The target is a lysozyme inhibitor LprI N-terminal domain-containing protein from Neisseria bacilliformis. The site is a helical surface where glutamines and charged residues mix with nonpolar ones, and the binder is a nanobody.

Target sequence: MSNPTSKTGTVLLFLFASANAFADAMPLEHTIRDACSDRHFAQVDVQACIKQNADRSETVWQNAQAQTIAKIKQWDEEQRYKDAALQKYAAAEQSFAAYRNRYCDWAASLGGGAIGTARTMRKNACIAEQNRTHAKQVQEIMKNWTF

Starting nanobody: EVQLLESGGGEVQPGGSLRLSCAASGFTFKFYFMSWYRQAPGKQREWVSTIGITGGTIYAESVKGRFTISRDNAKNTLYLQMSSLRAEDTAVYYCAATSLDGTGHDVTDEDGYDYWGQGTLVTVKP

In silico complex, binder last:
């Protein structure tokens, strides 16, 4: 993408926020759907493949939770502050789960008409994306938190 | 002292249902990952299902669609609702708990589990 340099006049163009808007993040739900469709021809097999990705994403998310809890327990702080951090973390994770369910229900509804398997596949791919993206964000916070 | 006490096992016909319970004490239940494992006669113990701190559930392929794990943090109790039971579900079922204190194990790896119950026998008649 060429930036017409403002040098012939006043530059009014912004730097394009291209690749960094999706650092390593193609929409994962789209990538998952494409990968499963490329491997399988029967719709029931495509749906199972996408469901498996959603199930694996739950494990990824739970492992990130476990790592977070373990690091908070290792914090060299008074127990009351560690307990408070754990309580607030658990509450935040509950809120994410509720948000994710409603968001993915809405996102699946944008598939429009027709077949129930397409809606189910969209919801499961969305869940996989949301879980993996959220787990990555939590892991990054914890990586930057040192004591 | 940590205790995990399973109950609800018994004999059932194929296609039948059972609900297992695991009463927990001695630790802060809501911060622990809870799992069911089972061991059939002559076989190694195998993972059945895990429920995380937010209530998210994971199932072994052999039980998906037939078993439902749940937890009640107010009662410090873990549950396994089993339906459409088959002869291969015959096993001793164990409740297990972990906080995964930084060992690198994932939540389905039995080596990461700190606390175990004594088990409850489920027999599905041939």

Numbering runs sequentially along each chain and follows no antibody scheme. All structures and binding changes here are computed predictions, not measurements.

Q: The binder's G56, in CDR2, makes a backbone hydrogen bond to target Q62. What does G56->H do?

A: It is predicted to impair binding, and the variant has no reliable pose. Glycine may allow a backbone shape or close approach that a side chain obstructs. The starting design stays.

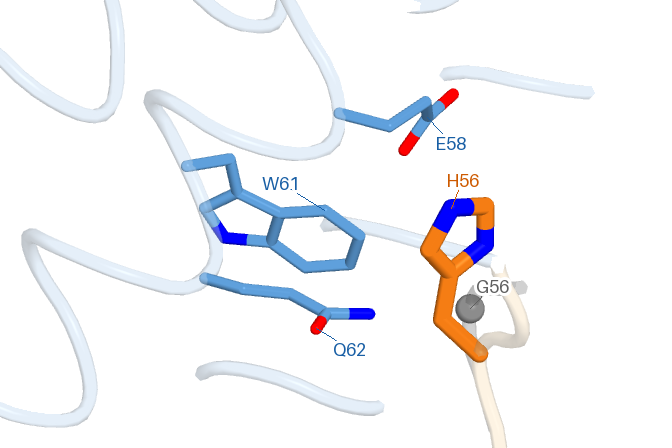
G56->H near target E58, W61 and Q62, with the old residue gray, the new one orange and the target's residues blue. Here and below, any dashes link polar atoms that lie close in one sampled model; the discussion ignores those that don't recur across predictions.

Q: In CDR3, the binder's V107 rests against target Q62, and its backbone hydrogen-bonds to N63. How does V107->E fare?

A: This variant underperforms in silico and is dropped. Its placement is uncertain, but burying a charge where valine sat would probably be costly.

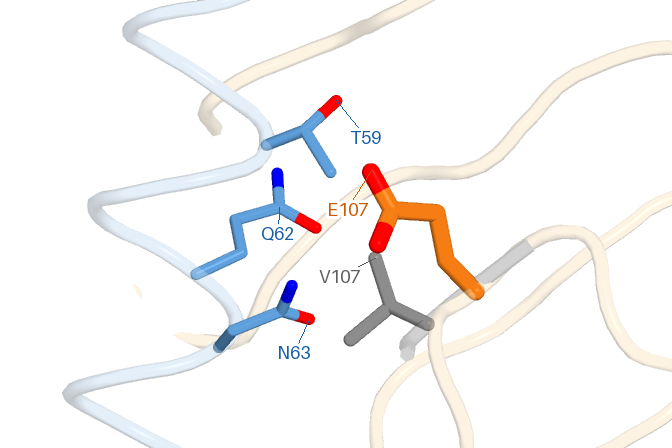
V107->E laid onto the earlier design's pose, beside target T59, Q62 and N63.

Q: The binder's I53, in CDR2, touches target Q65 and I69 and makes a backbone hydrogen bond to Q94. What follows from I53->K?

A: The variant is predicted to bind worse, so isoleucine stays. No dependable complex emerges, though lysine's charge plausibly suits the nonpolar surface around target I69 poorly.

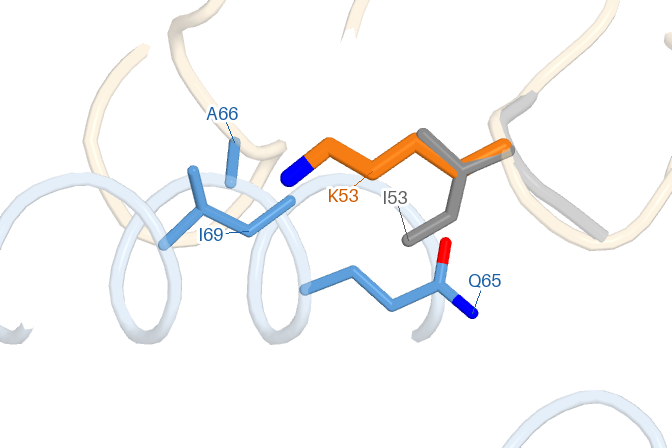
I53->K laid onto the earlier design's pose, beside target Q65, A66 and I69.

Q: Back at binder G56, with its backbone bond to target Q62, what is the effect of G56->L?

A: Leucine is predicted to be damaging and is not kept. The pose is again unresolved. With both a polar ring and a hydrocarbon branch disfavored, the likely issue is space or backbone geometry.

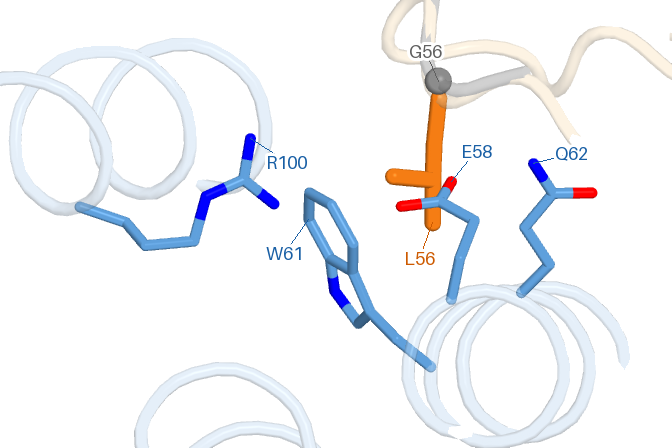
G56->L laid onto the earlier design's pose, beside target E58, W61, Q62 and R100.

Q: The binder's L100, in CDR3, lies against target A66. How does L100->F compare?

A: It is predicted to improve binding greatly, giving a new best design so far. F100 still touches A66, while binder F31, F33 and I53 lose contact with target L86, A66 and I69, respectively. These contacts do not explain the gain, though a broad ring may cover the surface over a small alanine more fully.

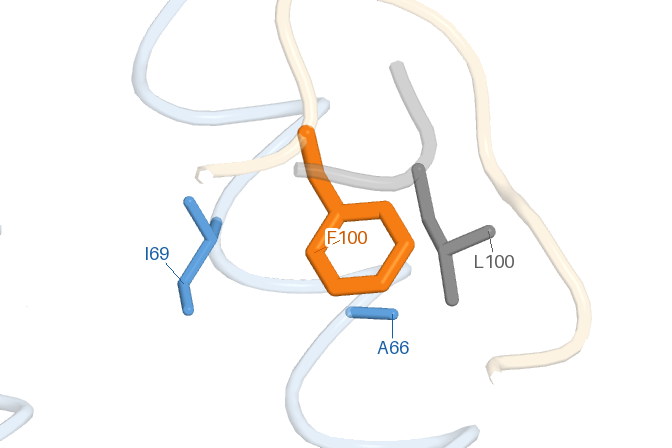
L100->F with target A66 and I69.

Q: In this new design, binder S99 in CDR3 hydrogen-bonds to target K73 through both backbone and side chain. What happens with S99->G?

A: The variant outperforms in silico and is carried forward. G99 keeps the backbone bond, and binder I53 gains contact with target A90. The serine hydroxyl appears dispensable, and glycine may let the loop settle more comfortably.

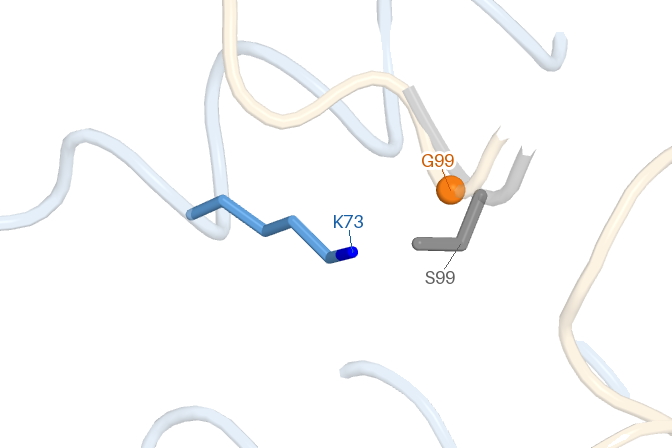
S99->G with target K73.

Q: The binder's D101, also in CDR3, forms a salt bridge with target K73. What does D101->I do?

A: It is predicted to impair binding severely, so aspartate stays. I101 touches target A66, and binder F33, I53 and I58 gain contact with target A66, Q65 and Q62, respectively. However, the salt bridge disappears, along with G99's bond to K73 and I53's contact with A90. The added packing apparently cannot replace the polar hold on K73.

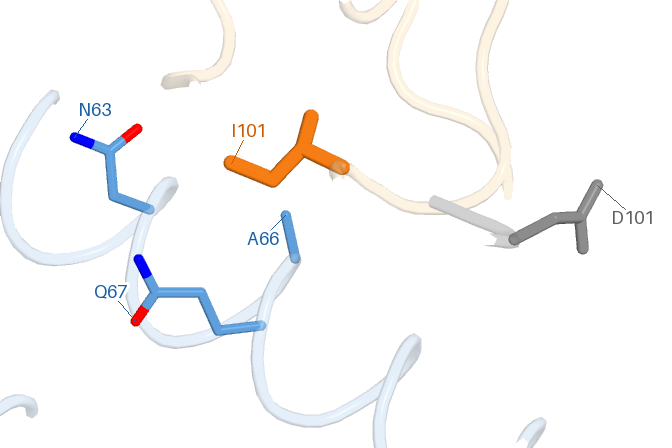
D101->I with the old binder laid onto the new pose, beside target N63, A66 and Q67.

Q: Binder V107 still meets target Q62 and bonds to N63 through its backbone. How does V107->Y fare?

A: The variant is predicted to bind far worse and is set aside. It cannot be placed with confidence, perhaps because tyrosine is too large for the space valine occupies.

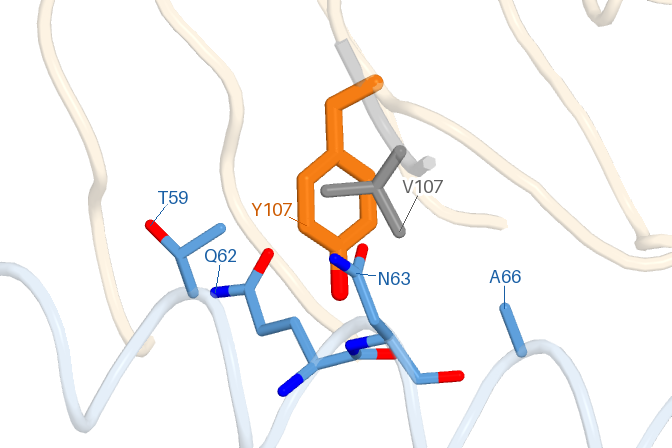
V107->Y laid onto the earlier design's pose, beside target T59, Q62, N63 and A66.

Q: The binder's T103, in CDR3, only grazes target A70 and Q74. What comes of T103->R?

A: The substitution is predicted to be tolerated, with binding about unchanged, and is not adopted. Arginine makes no lasting target contact, which suggests that it extends into solvent.

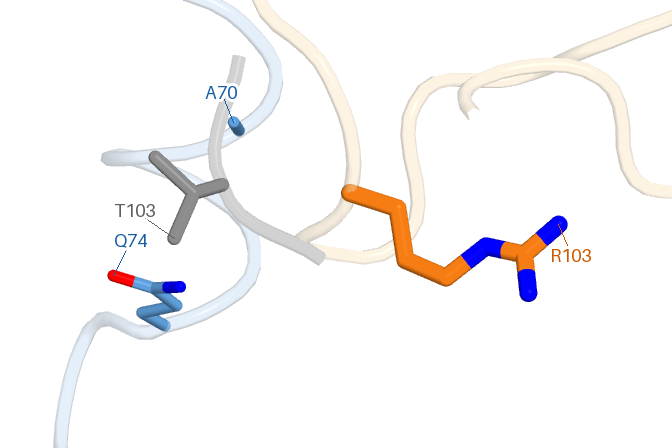
T103->R with target A70 and Q74.

Q: In CDR2, the binder's I58 leans on the target's E58. What is the effect of I58->K?

A: It is predicted to be highly damaging, and the best design so far stands. Although lysine could in principle pair with the glutamate, no trustworthy pose results. The contact probably relies on nonpolar packing against the glutamate's carbon chain.

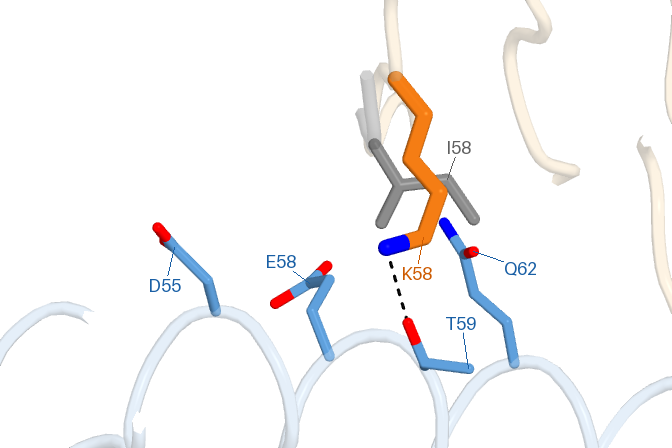
I58->K with target D55, E58, T59 and Q62.

Q: At that same contact with target E58, how does the binder substitution I58->L compare?

A: It underperforms by a wide margin in silico, so isoleucine remains. L58 touches target E58, T59 and Q62, while binder I53 trades target A90 for Q65. The contacts alone do not account for the loss. Isoleucine's branch near the backbone may support a local shape that neither leucine nor lysine maintains.

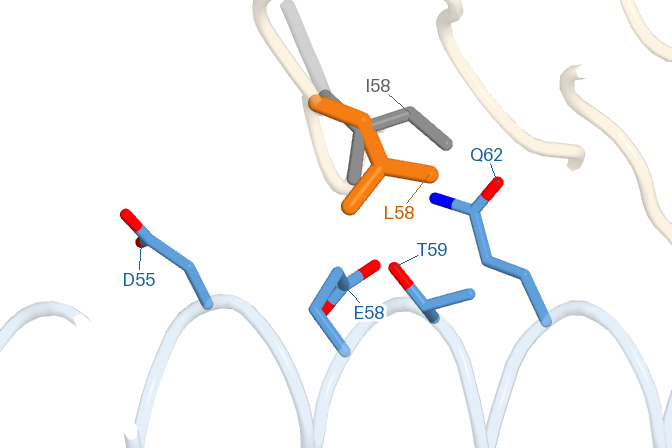
I58->L with target D55, E58, T59 and Q62.

Q: Given binder V107's contact with target Q62 and backbone bond to N63, what does V107->L do?

A: Leucine is predicted to impair binding and is discarded. It still touches Q62, and binder H105 gains contact with target A70, but the bond to N63 is lost. Glutamate, tyrosine and leucine all reach farther than valine, so a compact side chain may be what lets this backbone approach the helix.

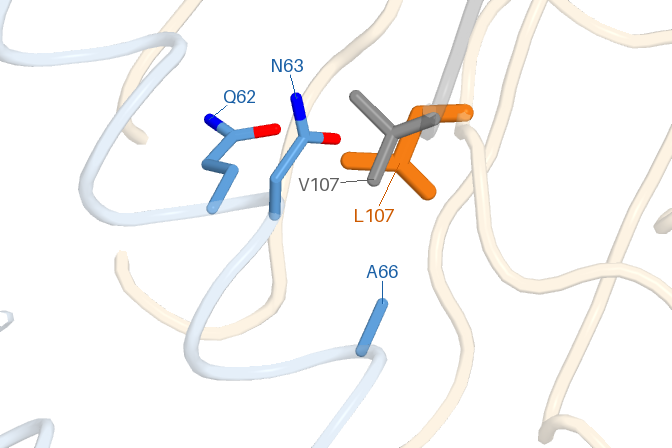
V107->L with target Q62, N63 and A66.

Q: In the best design so far, binder F100 spans target A66, I69 and A70. What follows from F100->Y?

A: The variant is predicted to bind worse, and phenylalanine stays. Y100 retains only the A66 contact, while binder I53 gains one with target Q65. The added hydroxyl probably fits this nonpolar patch poorly and shifts the ring.

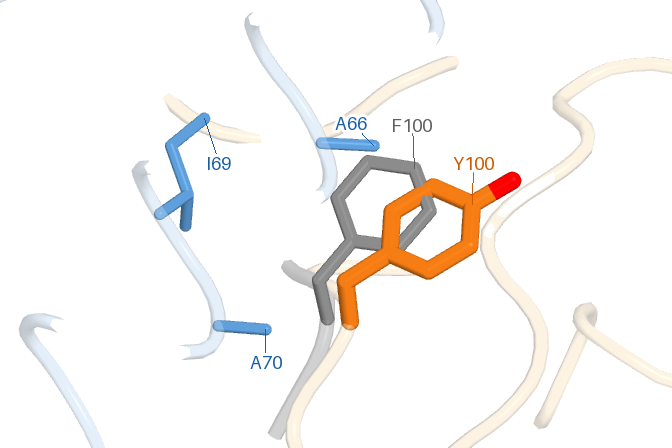
F100->Y with target A66, I69 and A70.

Q: Binder T103 remains in glancing contact with target A70 and Q74. How does T103->D fare?

A: It is predicted to be advantageous and joins the best design so far. D103 only brushes the same residues, while binder D106 gains contact with target N63. The direct contacts leave the gain unexplained. Since arginine is tolerated here, an effect on loop shape seems more plausible than simple charge attraction.

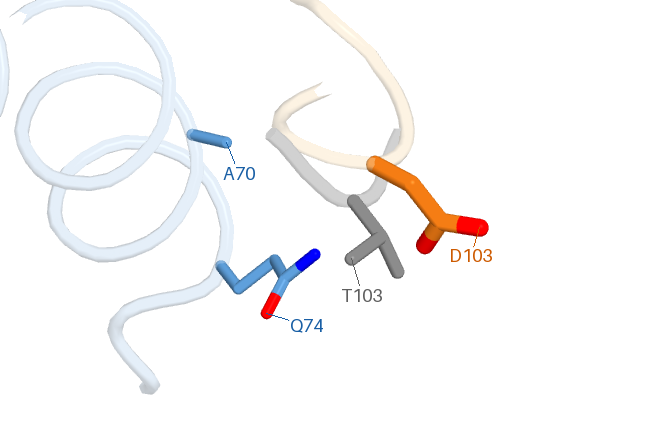
T103->D with target A70 and Q74.

Q: With G99 and D103 in place, binder F100 still covers target A66, I69 and A70. What does F100->L do?

A: This variant is predicted to bind far worse and is not retained. L100 merely skims A70. Binder I53 and G102 lose their backbone bonds to target Q94 and Q74, and D106 leaves target N63, although binder F31, F33 and I53 pick up target L86, A66 and Q65. The ring seems to help seat the wider interface.

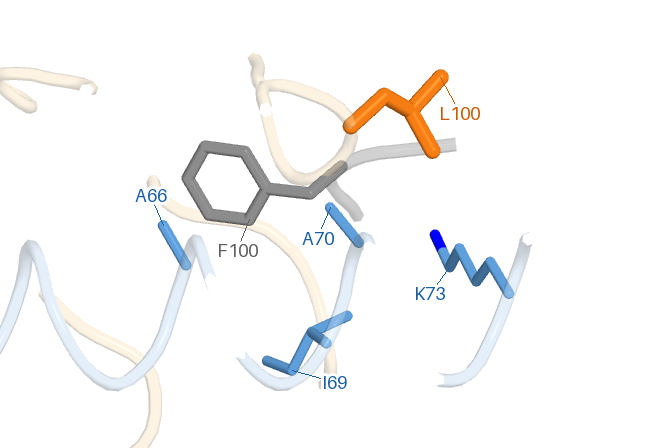
F100->L with target A66, I69, A70 and K73.

The best design overall carries S99->G/L100->F/T103->D. It is predicted to bind far better than the start, and its interface is modelled with confidence.

Final nanobody: EVQLLESGGGEVQPGGSLRLSCAASGFTFKFYFMSWYRQAPGKQREWVSTIGITGGTIYAESVKGRFTISRDNAKNTLYLQMSSLRAEDTAVYYCAATGFDGDGHDVTDEDGYDYWGQGTLVTVKP

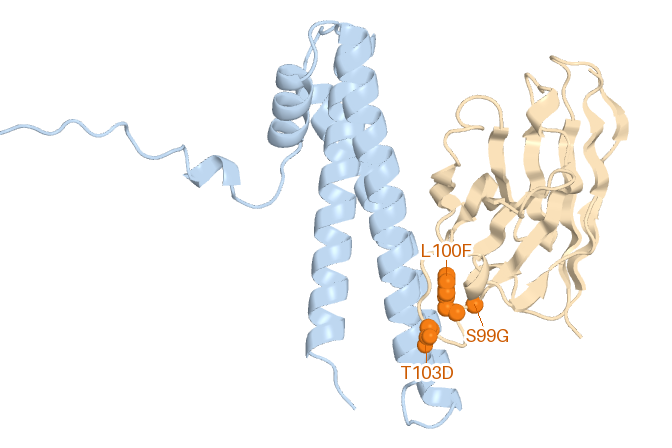
The whole final complex, with the target pale blue, the binder pale orange and the side chains that differ from the start as orange spheres.

The predictions favor a binder whose CDR3 lays phenylalanine at position 100 across target A66, I69 and A70, and holds target K73 through the backbone of G99 and the charge of D101. They also favor aspartate at the peripheral position 103 and a compact valine at 107, beside target Q62 and N63. In CDR2 they prefer isoleucine at 53 near target A90 and Q94, glycine at 56 against Q62, and isoleucine at 58 on E58 and T59. Binder F31, F33, T54, K64, G102 and D106 also contact the target, though no variant tests them.

The changes to avoid, by these predictions, are bulk at binder position 56, longer side chains at 107, lysine at 53 or 58, and trading the salt bridge at 101 for nonpolar packing. Even close relatives, such as leucine at 58 and tyrosine or leucine at 100, are expected to weaken binding.